Q: The target is a DUF4269 domain-containing protein from Cytophagales: MIDFLNLAYLRNGSAPQQLAFRELVHLRLMERLARWDPLLVGTVPIGIDVSGSDLDVICEVDDFEEFAQVVERFYGQQPAFCLTHKKIRDRWCIVASFQGEHFPVELFGQAVPTQGQYAYRHMLVEHRLLEELGDAFRQQIVALKKAGYKTEPAFAKVLGLEGDPYEILLSLEK

The starting design is a 72-residue minibinder: MDRRERALLEFLSRRLRIPASELARRNRQLIRTILKAVDPDDPDDELTPYFKTPGGLRKVRITGADLAAALR

The two are predicted to dock like this:
Amino acid sequence: MIDFLNLAYLRNGSAPQQLAFRELVHLRLMERLARWDPLLVGTVPIGIDVSGSDLDVICEVDDFEEFAQVVERFYGQQPAFCLTHKKIRDRWCIVASFQGEHFPVELFGQAVPTQGQYAYRHMLVEHRLLEELGDAFRQQIVALKKAGYKTEPAFAKVLGLEGDPYEILLSLEK
Amino acid sequence: MDRRERALLEFLSRRLRIPASELARRNRQLIRTILKAVDPDDPDDELTPYFKTPGGLRKVRITGADLAAALR
């Protein structure tokens, strides 16, 4: 059973996971953003990353302007730094992205506790399915991701699920 | 830099009153992000990028209508 709420599982994981651990420590990302309850999500934590996969960190953010100022102060000089405020599924969010030493990094802030955000809930469903359905299923998912599918659409396609992948996968929560 | 990126930069240069070359130098990736994220055929689509300027971060709401006007 992996505890995704801290980075310990990365230390002795796959080569990309160990590299992700070192990158996050070097950037001091979790430390500097601690007040916003940062949580690493996405493909690296569950071992379905491909070449070019980023590190995705979600945050609980109520004051977007304060978050924007702090993120720009710490990371605004990183290559490809980009910061936007937008509405996704009727909820405002703030997105920062930049290139780290080894990974592209994306920060996502929303006024929702991080354990309640779609990205974390999706990751938990995806992790459980990978464990339950085994290596052949994992290989199918990775093949679709290499072909350009995003993660949730890839899961929905392999499982034969119709409709909005981001909503349908949530129906599989335990 | 492609034609759509240049057109958007010229539009933003006029709106922000900052030279297009200055905006491009500081915000290259953001210009590409706007072009990918905002649909010019949906006038109500929107994104609010934070532009890096000599005076600091400057928030600018960009709609599909704005983008359509910039690209015509």

How does it sit?

A: Its first strand pairs with a target strand, binder Thr48 and Tyr50 making backbone hydrogen bonds to target His85 and Leu83. Its second strand faces the target helix bearing Glu65 and Glu72, while its second helix lies by target Cys82. All structures and outcomes here are computed, with no measured affinities behind them.

Q: The first trial gives the binder methionine in place of Glu46 and arginine in place of Lys59. What happens?

A: Glu46, in a loop, grazes target Trp92; Lys59, on the second strand, forms a salt bridge with target Glu65. The pair is predicted to diminish binding greatly. No reliable binding mode emerges, so the cause is unclear.

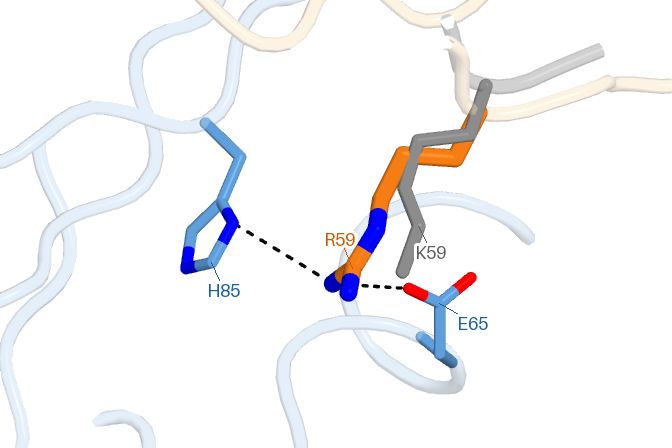
Arginine (orange) in place of binder Lys59 (gray), with target Glu65 and His85 (blue). Dashes in these pictures mark polar contacts in a single prediction; some don't hold up in repeat predictions, and the text doesn't count them.

Q: What about lysine in place of Leu57?

A: This second-strand leucine rests against target Glu72. The mutation is predicted to diminish binding sharply, leaving the binder's placement uncertain. Despite the nearby negative charge, the site probably prefers nonpolar packing.

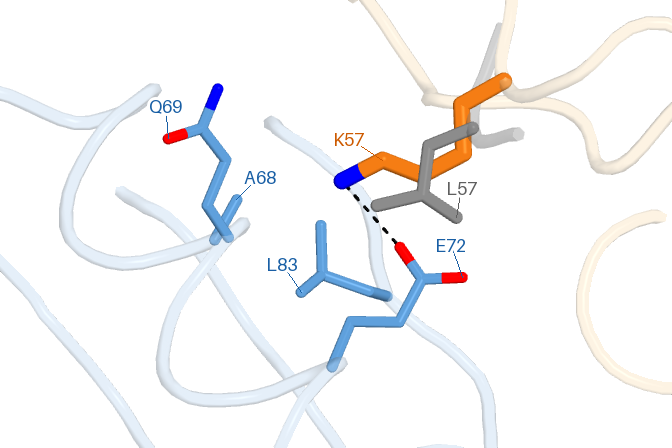
Lysine in place of Leu57, with target Ala68, Gln69, Glu72 and Leu83.

Q: And threonine in place of Leu30, with proline in place of Lys52?

A: Leu30, on the second helix, contacts target Cys82. Lys52, on the first strand, meets target Phe81 and hydrogen-bonds to the backbone of target Gly76. Together the mutations are predicted to boost binding greatly, making this the incumbent, the design that subsequent trials build on. Thr30 skims target Phe81 and Cys82, Pro52 sits against target Glu72 and Phe81, and binder Leu57 gains target Gln69. A compact, rigid proline may seat the strands better, though neither mutation is tested alone.

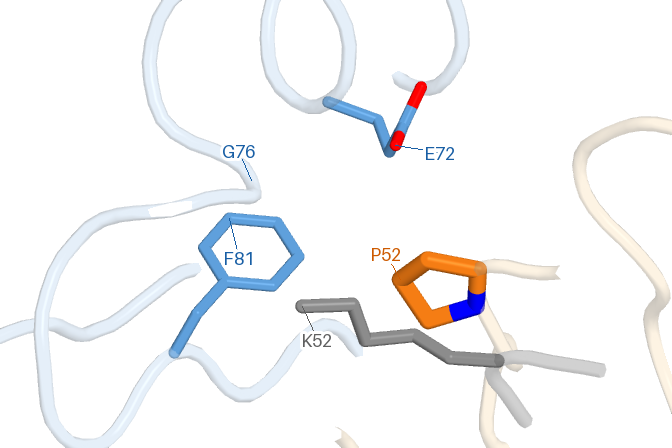
Proline in place of Lys52, with target Glu72, Gly76 and Phe81.

Q: How about phenylalanine in place of Leu47 and serine in place of Tyr50?

A: Leu47, in the loop, lies against target Thr84 and Lys86. Tyr50 hydrogen-bonds to target Glu65 and nestles among target Ala68, Leu83, Thr84, His85 and Ile94. This trial is predicted to diminish binding severely and yields no convincing complex. Losing the central ring is a plausible cause.

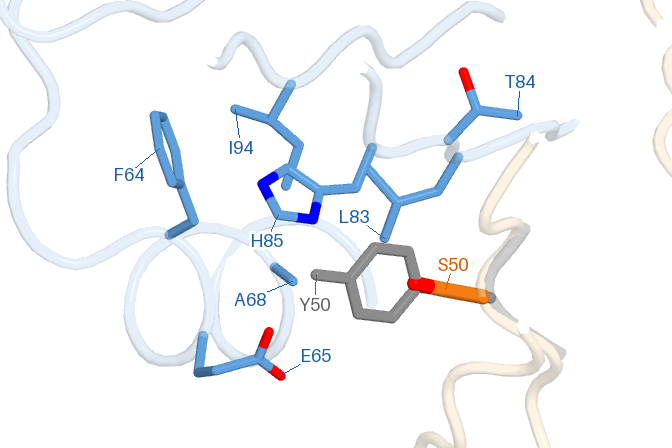
Serine in place of Tyr50, overlaid on the earlier pose, with target Glu65, Leu83 and Ile94.

Q: Tyrosine in place of Leu47, alone?

A: Replacing the leucine beside target Thr84 and Lys86 is predicted to diminish binding greatly. Tyr47 touches and hydrogen-bonds to Thr84 but misses Lys86, and binder Lys59 shifts its packing from target Glu65 to His85. The ring may be too bulky here.

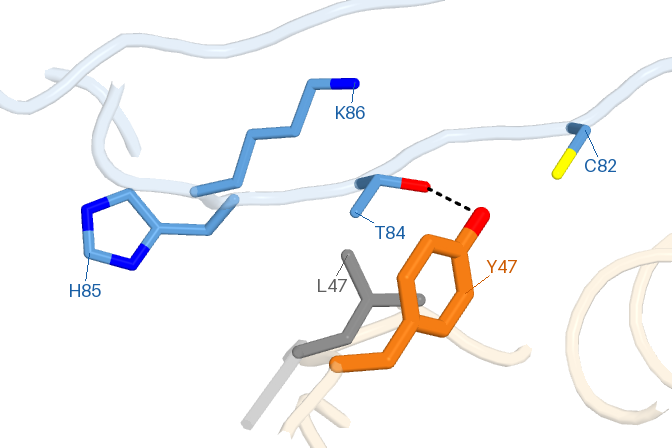
Tyrosine in place of Leu47, with target Thr84, His85 and Lys86.

Q: Aspartate in place of Thr48 and leucine in place of Pro49?

A: Thr48 pairs with and leans on target His85, while Pro49 brushes target Leu83 and Thr84. These first-strand mutations are predicted to diminish binding steeply. No dependable pose remains, perhaps because the strand pairing is disturbed.

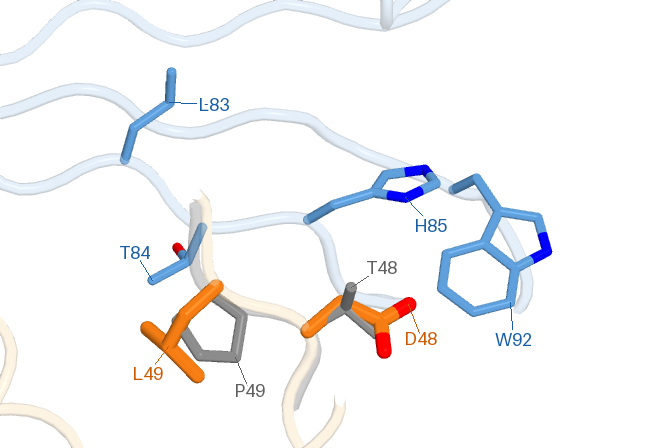
Aspartate and leucine in place of Thr48 and Pro49, with target Leu83, Thr84, His85 and Trp92.

Q: What comes of valine in place of Gln29 and threonine in place of Tyr50?

A: Gln29, on the second helix, touches target Ala80, and Tyr50 spans the target's helix and strand. The combination is predicted to diminish binding greatly, with no clear docking. Threonine suits strands but probably cannot fill the ring's space.

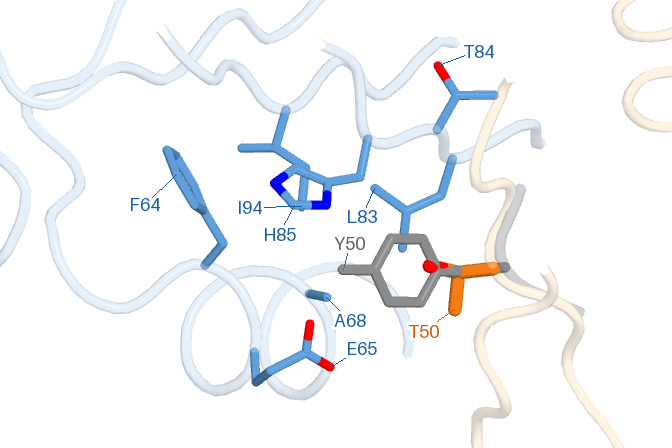
Threonine in place of Tyr50, overlaid on the earlier pose, with target Glu65, Leu83 and Ile94.

Q: Tyrosine in place of Arg26?

A: This second-helix arginine only just reaches target Gln77. The swap is predicted to diminish binding. Tyr26 finds no lasting partner, although binder Thr30 settles against target Cys82. The contacts do not explain the decline.

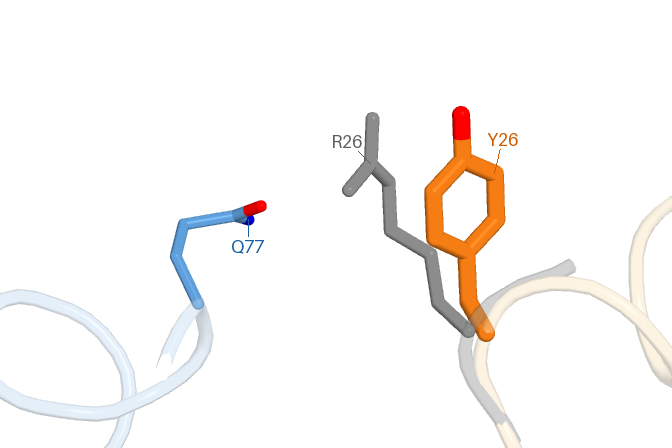
Tyrosine in place of Arg26, with target Gln77.

Q: Leucine in place of Thr33, with asparagine in place of Leu57?

A: Thr33, on the second helix, meets target Cys82; Leu57 now covers target Ala68, Gln69 and Glu72. The trial is predicted to diminish binding heavily, and the binder cannot be placed reliably. Polarity at position 57 may again be responsible, though Leu33 could contribute.

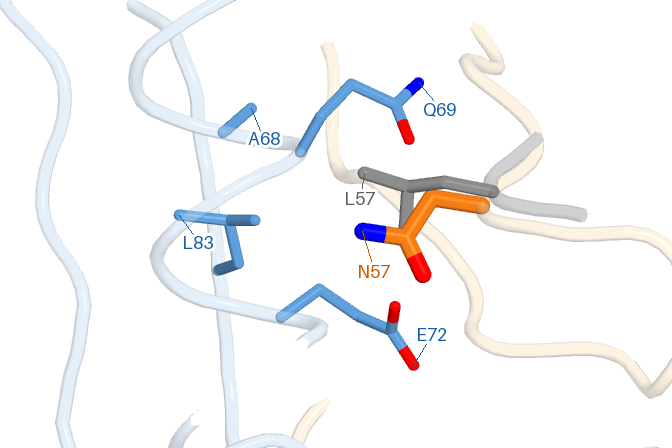
Asparagine in place of Leu57, overlaid on the earlier pose, with target Ala68, Gln69 and Glu72.

Q: And leucine in place of Arg26, with alanine in place of Leu47?

A: Arg26 grazes target Gln77, and Leu47 covers target Thr84 and Lys86. Changing both is predicted to diminish binding greatly. Leu26 makes no stable contact, Ala47 hardly reaches the target strand, and binder Thr48 loses its packing against target His85. Alanine is probably too small.

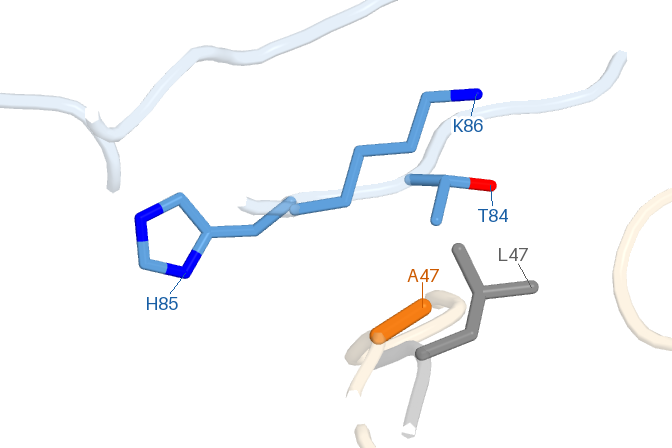
Alanine in place of Leu47, with target Thr84, His85 and Lys86.

Q: Glutamine in place of Leu47 and threonine in place of Lys59?

A: Leu47 contacts target Thr84 and Lys86, while Lys59 pairs with target Glu65. This variant is predicted to diminish binding sharply. Gln47 hydrogen-bonds to Thr84, and Thr59 scarcely meets Glu65. The new bond likely cannot repay the lost packing and salt bridge.

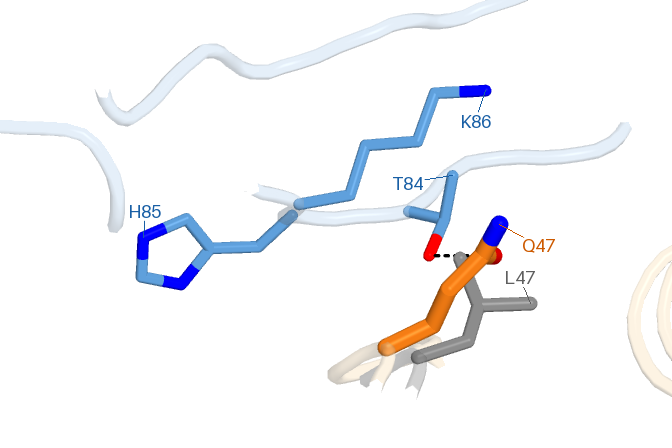
Glutamine in place of Leu47, with target Thr84, His85 and Lys86.

Q: What of isoleucine in place of Thr30, with lysine in place of Leu57?

A: Thr30 lightly touches target Phe81 and Cys82, and Leu57 lies along the target helix. The pair is predicted to diminish binding severely, with no trustworthy pose. Lys57 is the likelier cause, given its effect alone.

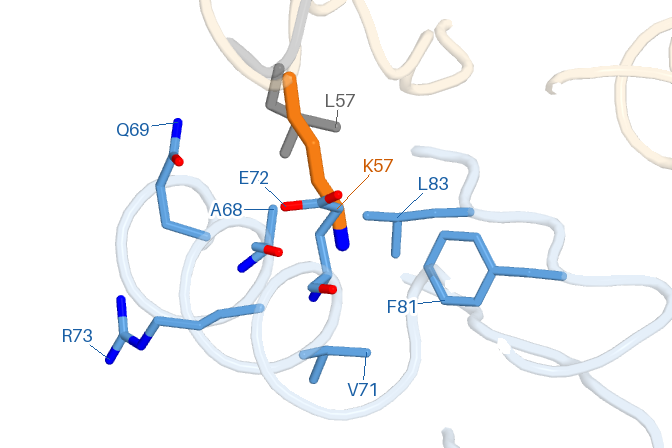
Lysine in place of Leu57, overlaid on the earlier pose, with target Ala68, Gln69 and Glu72.

Q: Glutamate in place of Leu47?

A: Exchanging the leucine on target Thr84 and Lys86 for an acid is predicted to diminish binding. Glu47 contacts and hydrogen-bonds to Thr84 and forms a salt bridge with Lys86, while binder Lys59 moves its packing from target Glu65 to His85. Charge pairing may only partly replace nonpolar contact.

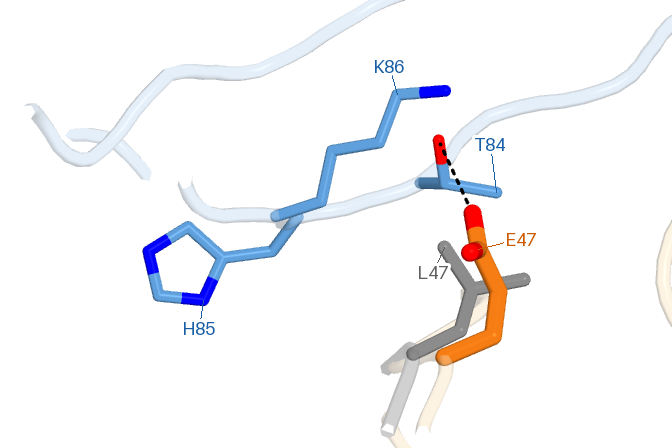
Glutamate in place of Leu47, with target Thr84, His85 and Lys86.

Q: Proline in place of Arg26 and phenylalanine in place of Leu57?

A: Arg26 skims target Gln77; Leu57 rests on target Ala68, Gln69 and Glu72. These mutations are predicted to diminish binding greatly. Pro26 has no lasting contact, Phe57 meets target Glu72 and Leu83, and binder Pro52 loses Glu72. The ring may crowd its neighbor, or proline may distort the second helix.

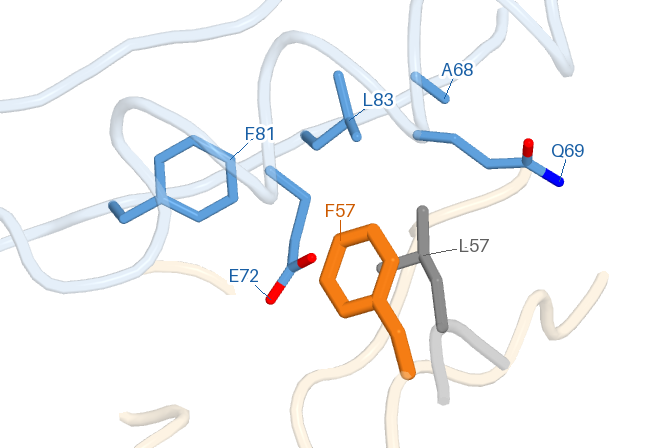
Phenylalanine in place of Leu57, with target Ala68, Gln69, Glu72 and Leu83.

Q: Glycine in place of Arg28 and isoleucine in place of Leu47?

A: Arg28, on the second helix, has no regular target partner, while Leu47 meets target Thr84 and Lys86. The trial is predicted to boost binding, and both mutations join the incumbent. Gly28 stays out of contact and Ile47 keeps both partners. Binder Glu46 now leans on target Trp92, though binder Thr48 loses its packing against target His85. Isoleucine's branching may fit better, but its effect cannot be separated from glycine's.

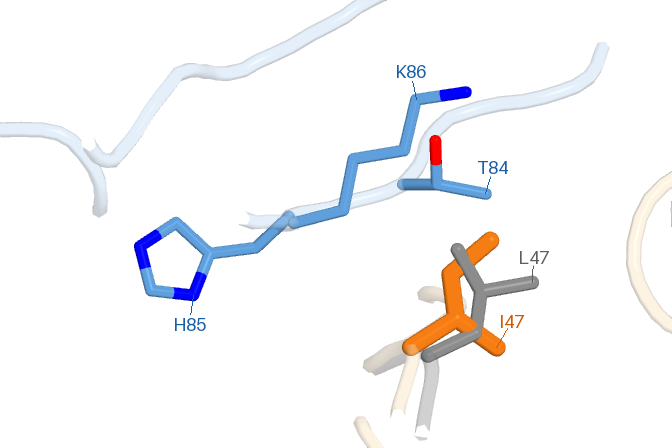
Isoleucine in place of Leu47, with target Thr84, His85 and Lys86.

Q: Aspartate in place of Ala37?

A: This second-helix alanine makes no consistent target contact. The mutation is predicted to boost binding and enters the incumbent. Asp37 forms a salt bridge with target Lys86, although binder Arg26 loses a hydrogen bond to the backbone of target Gly76. The benefit probably comes from pairing that charge while Ile47 keeps its packing.

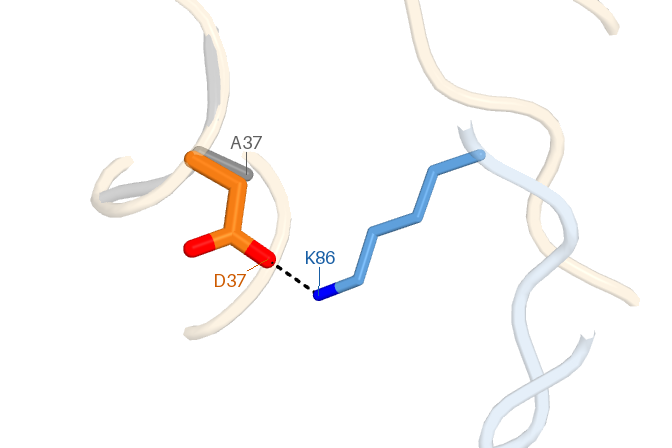
Aspartate in place of Ala37, with target Lys86.

Q: Methionine in place of Glu46 and asparagine in place of Tyr50?

A: Glu46 rests on target Trp92, and Tyr50 still reaches from target Glu65 to Leu83 and Ile94. Replacing them is predicted to diminish binding greatly, with no credible complex. As in the other Tyr50 trials, the missing ring is suspect, but a second mutation clouds the cause.

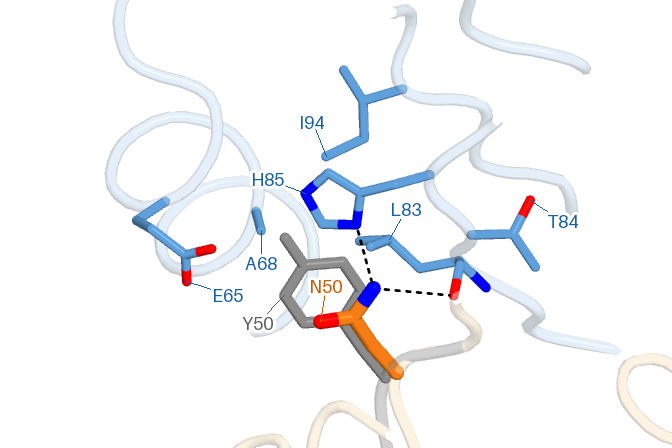
Asparagine in place of Tyr50, with target Glu65, Leu83 and Ile94.

Q: Which design comes out best overall?

A: The incumbent carrying Gly28, Thr30, Asp37, Ile47 and Pro52, a set predicted to boost binding greatly over the start, with a confidently modelled interface: MDRRERALLEFLSRRLRIPASELARRNGQTIRTILKDVDPDDPDDEITPYFPTPGGLRKVRITGADLAAALR

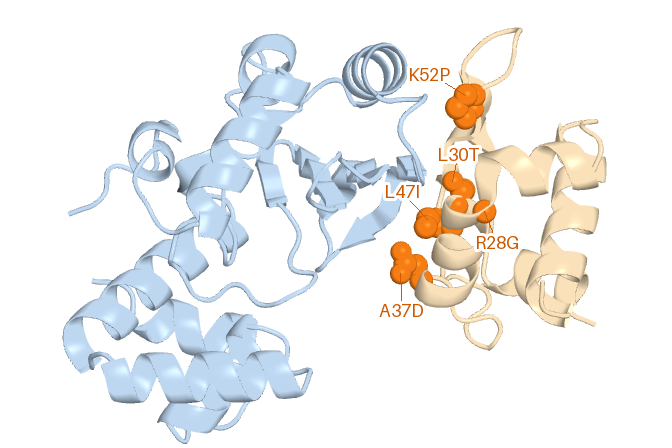
The final complex, with the target pale blue, the binder pale orange and side chains that differ from the start as orange spheres.

Q: What does this target want from a binder?

A: The predictions favor a strand that pairs with target Leu83 and His85 through binder positions 50 and 48, with tyrosine at 50 filling the space between the target's helix and strand. Around it they favor medium aliphatic side chains: isoleucine at 47 against target Thr84 and Lys86, and leucine at 57 along the target helix, with proline nearby at 52.

Charges appear most useful at the edges, with binder Asp37 facing target Lys86 and binder Lys59 facing target Glu65. Binder Gln29, Thr30 and Thr33 cover target Cys82, and binder Glu46 meets target Trp92.

The predictions disfavor tyrosine or glutamate at 47, lysine at 57 and tyrosine at 26. Less certainly, because the evidence comes from paired mutations, they also disfavor small polar residues at 50, alanine or glutamine at 47, and asparagine or phenylalanine at 57. New polar contacts seem to help when they add to the nonpolar packing and leave it intact.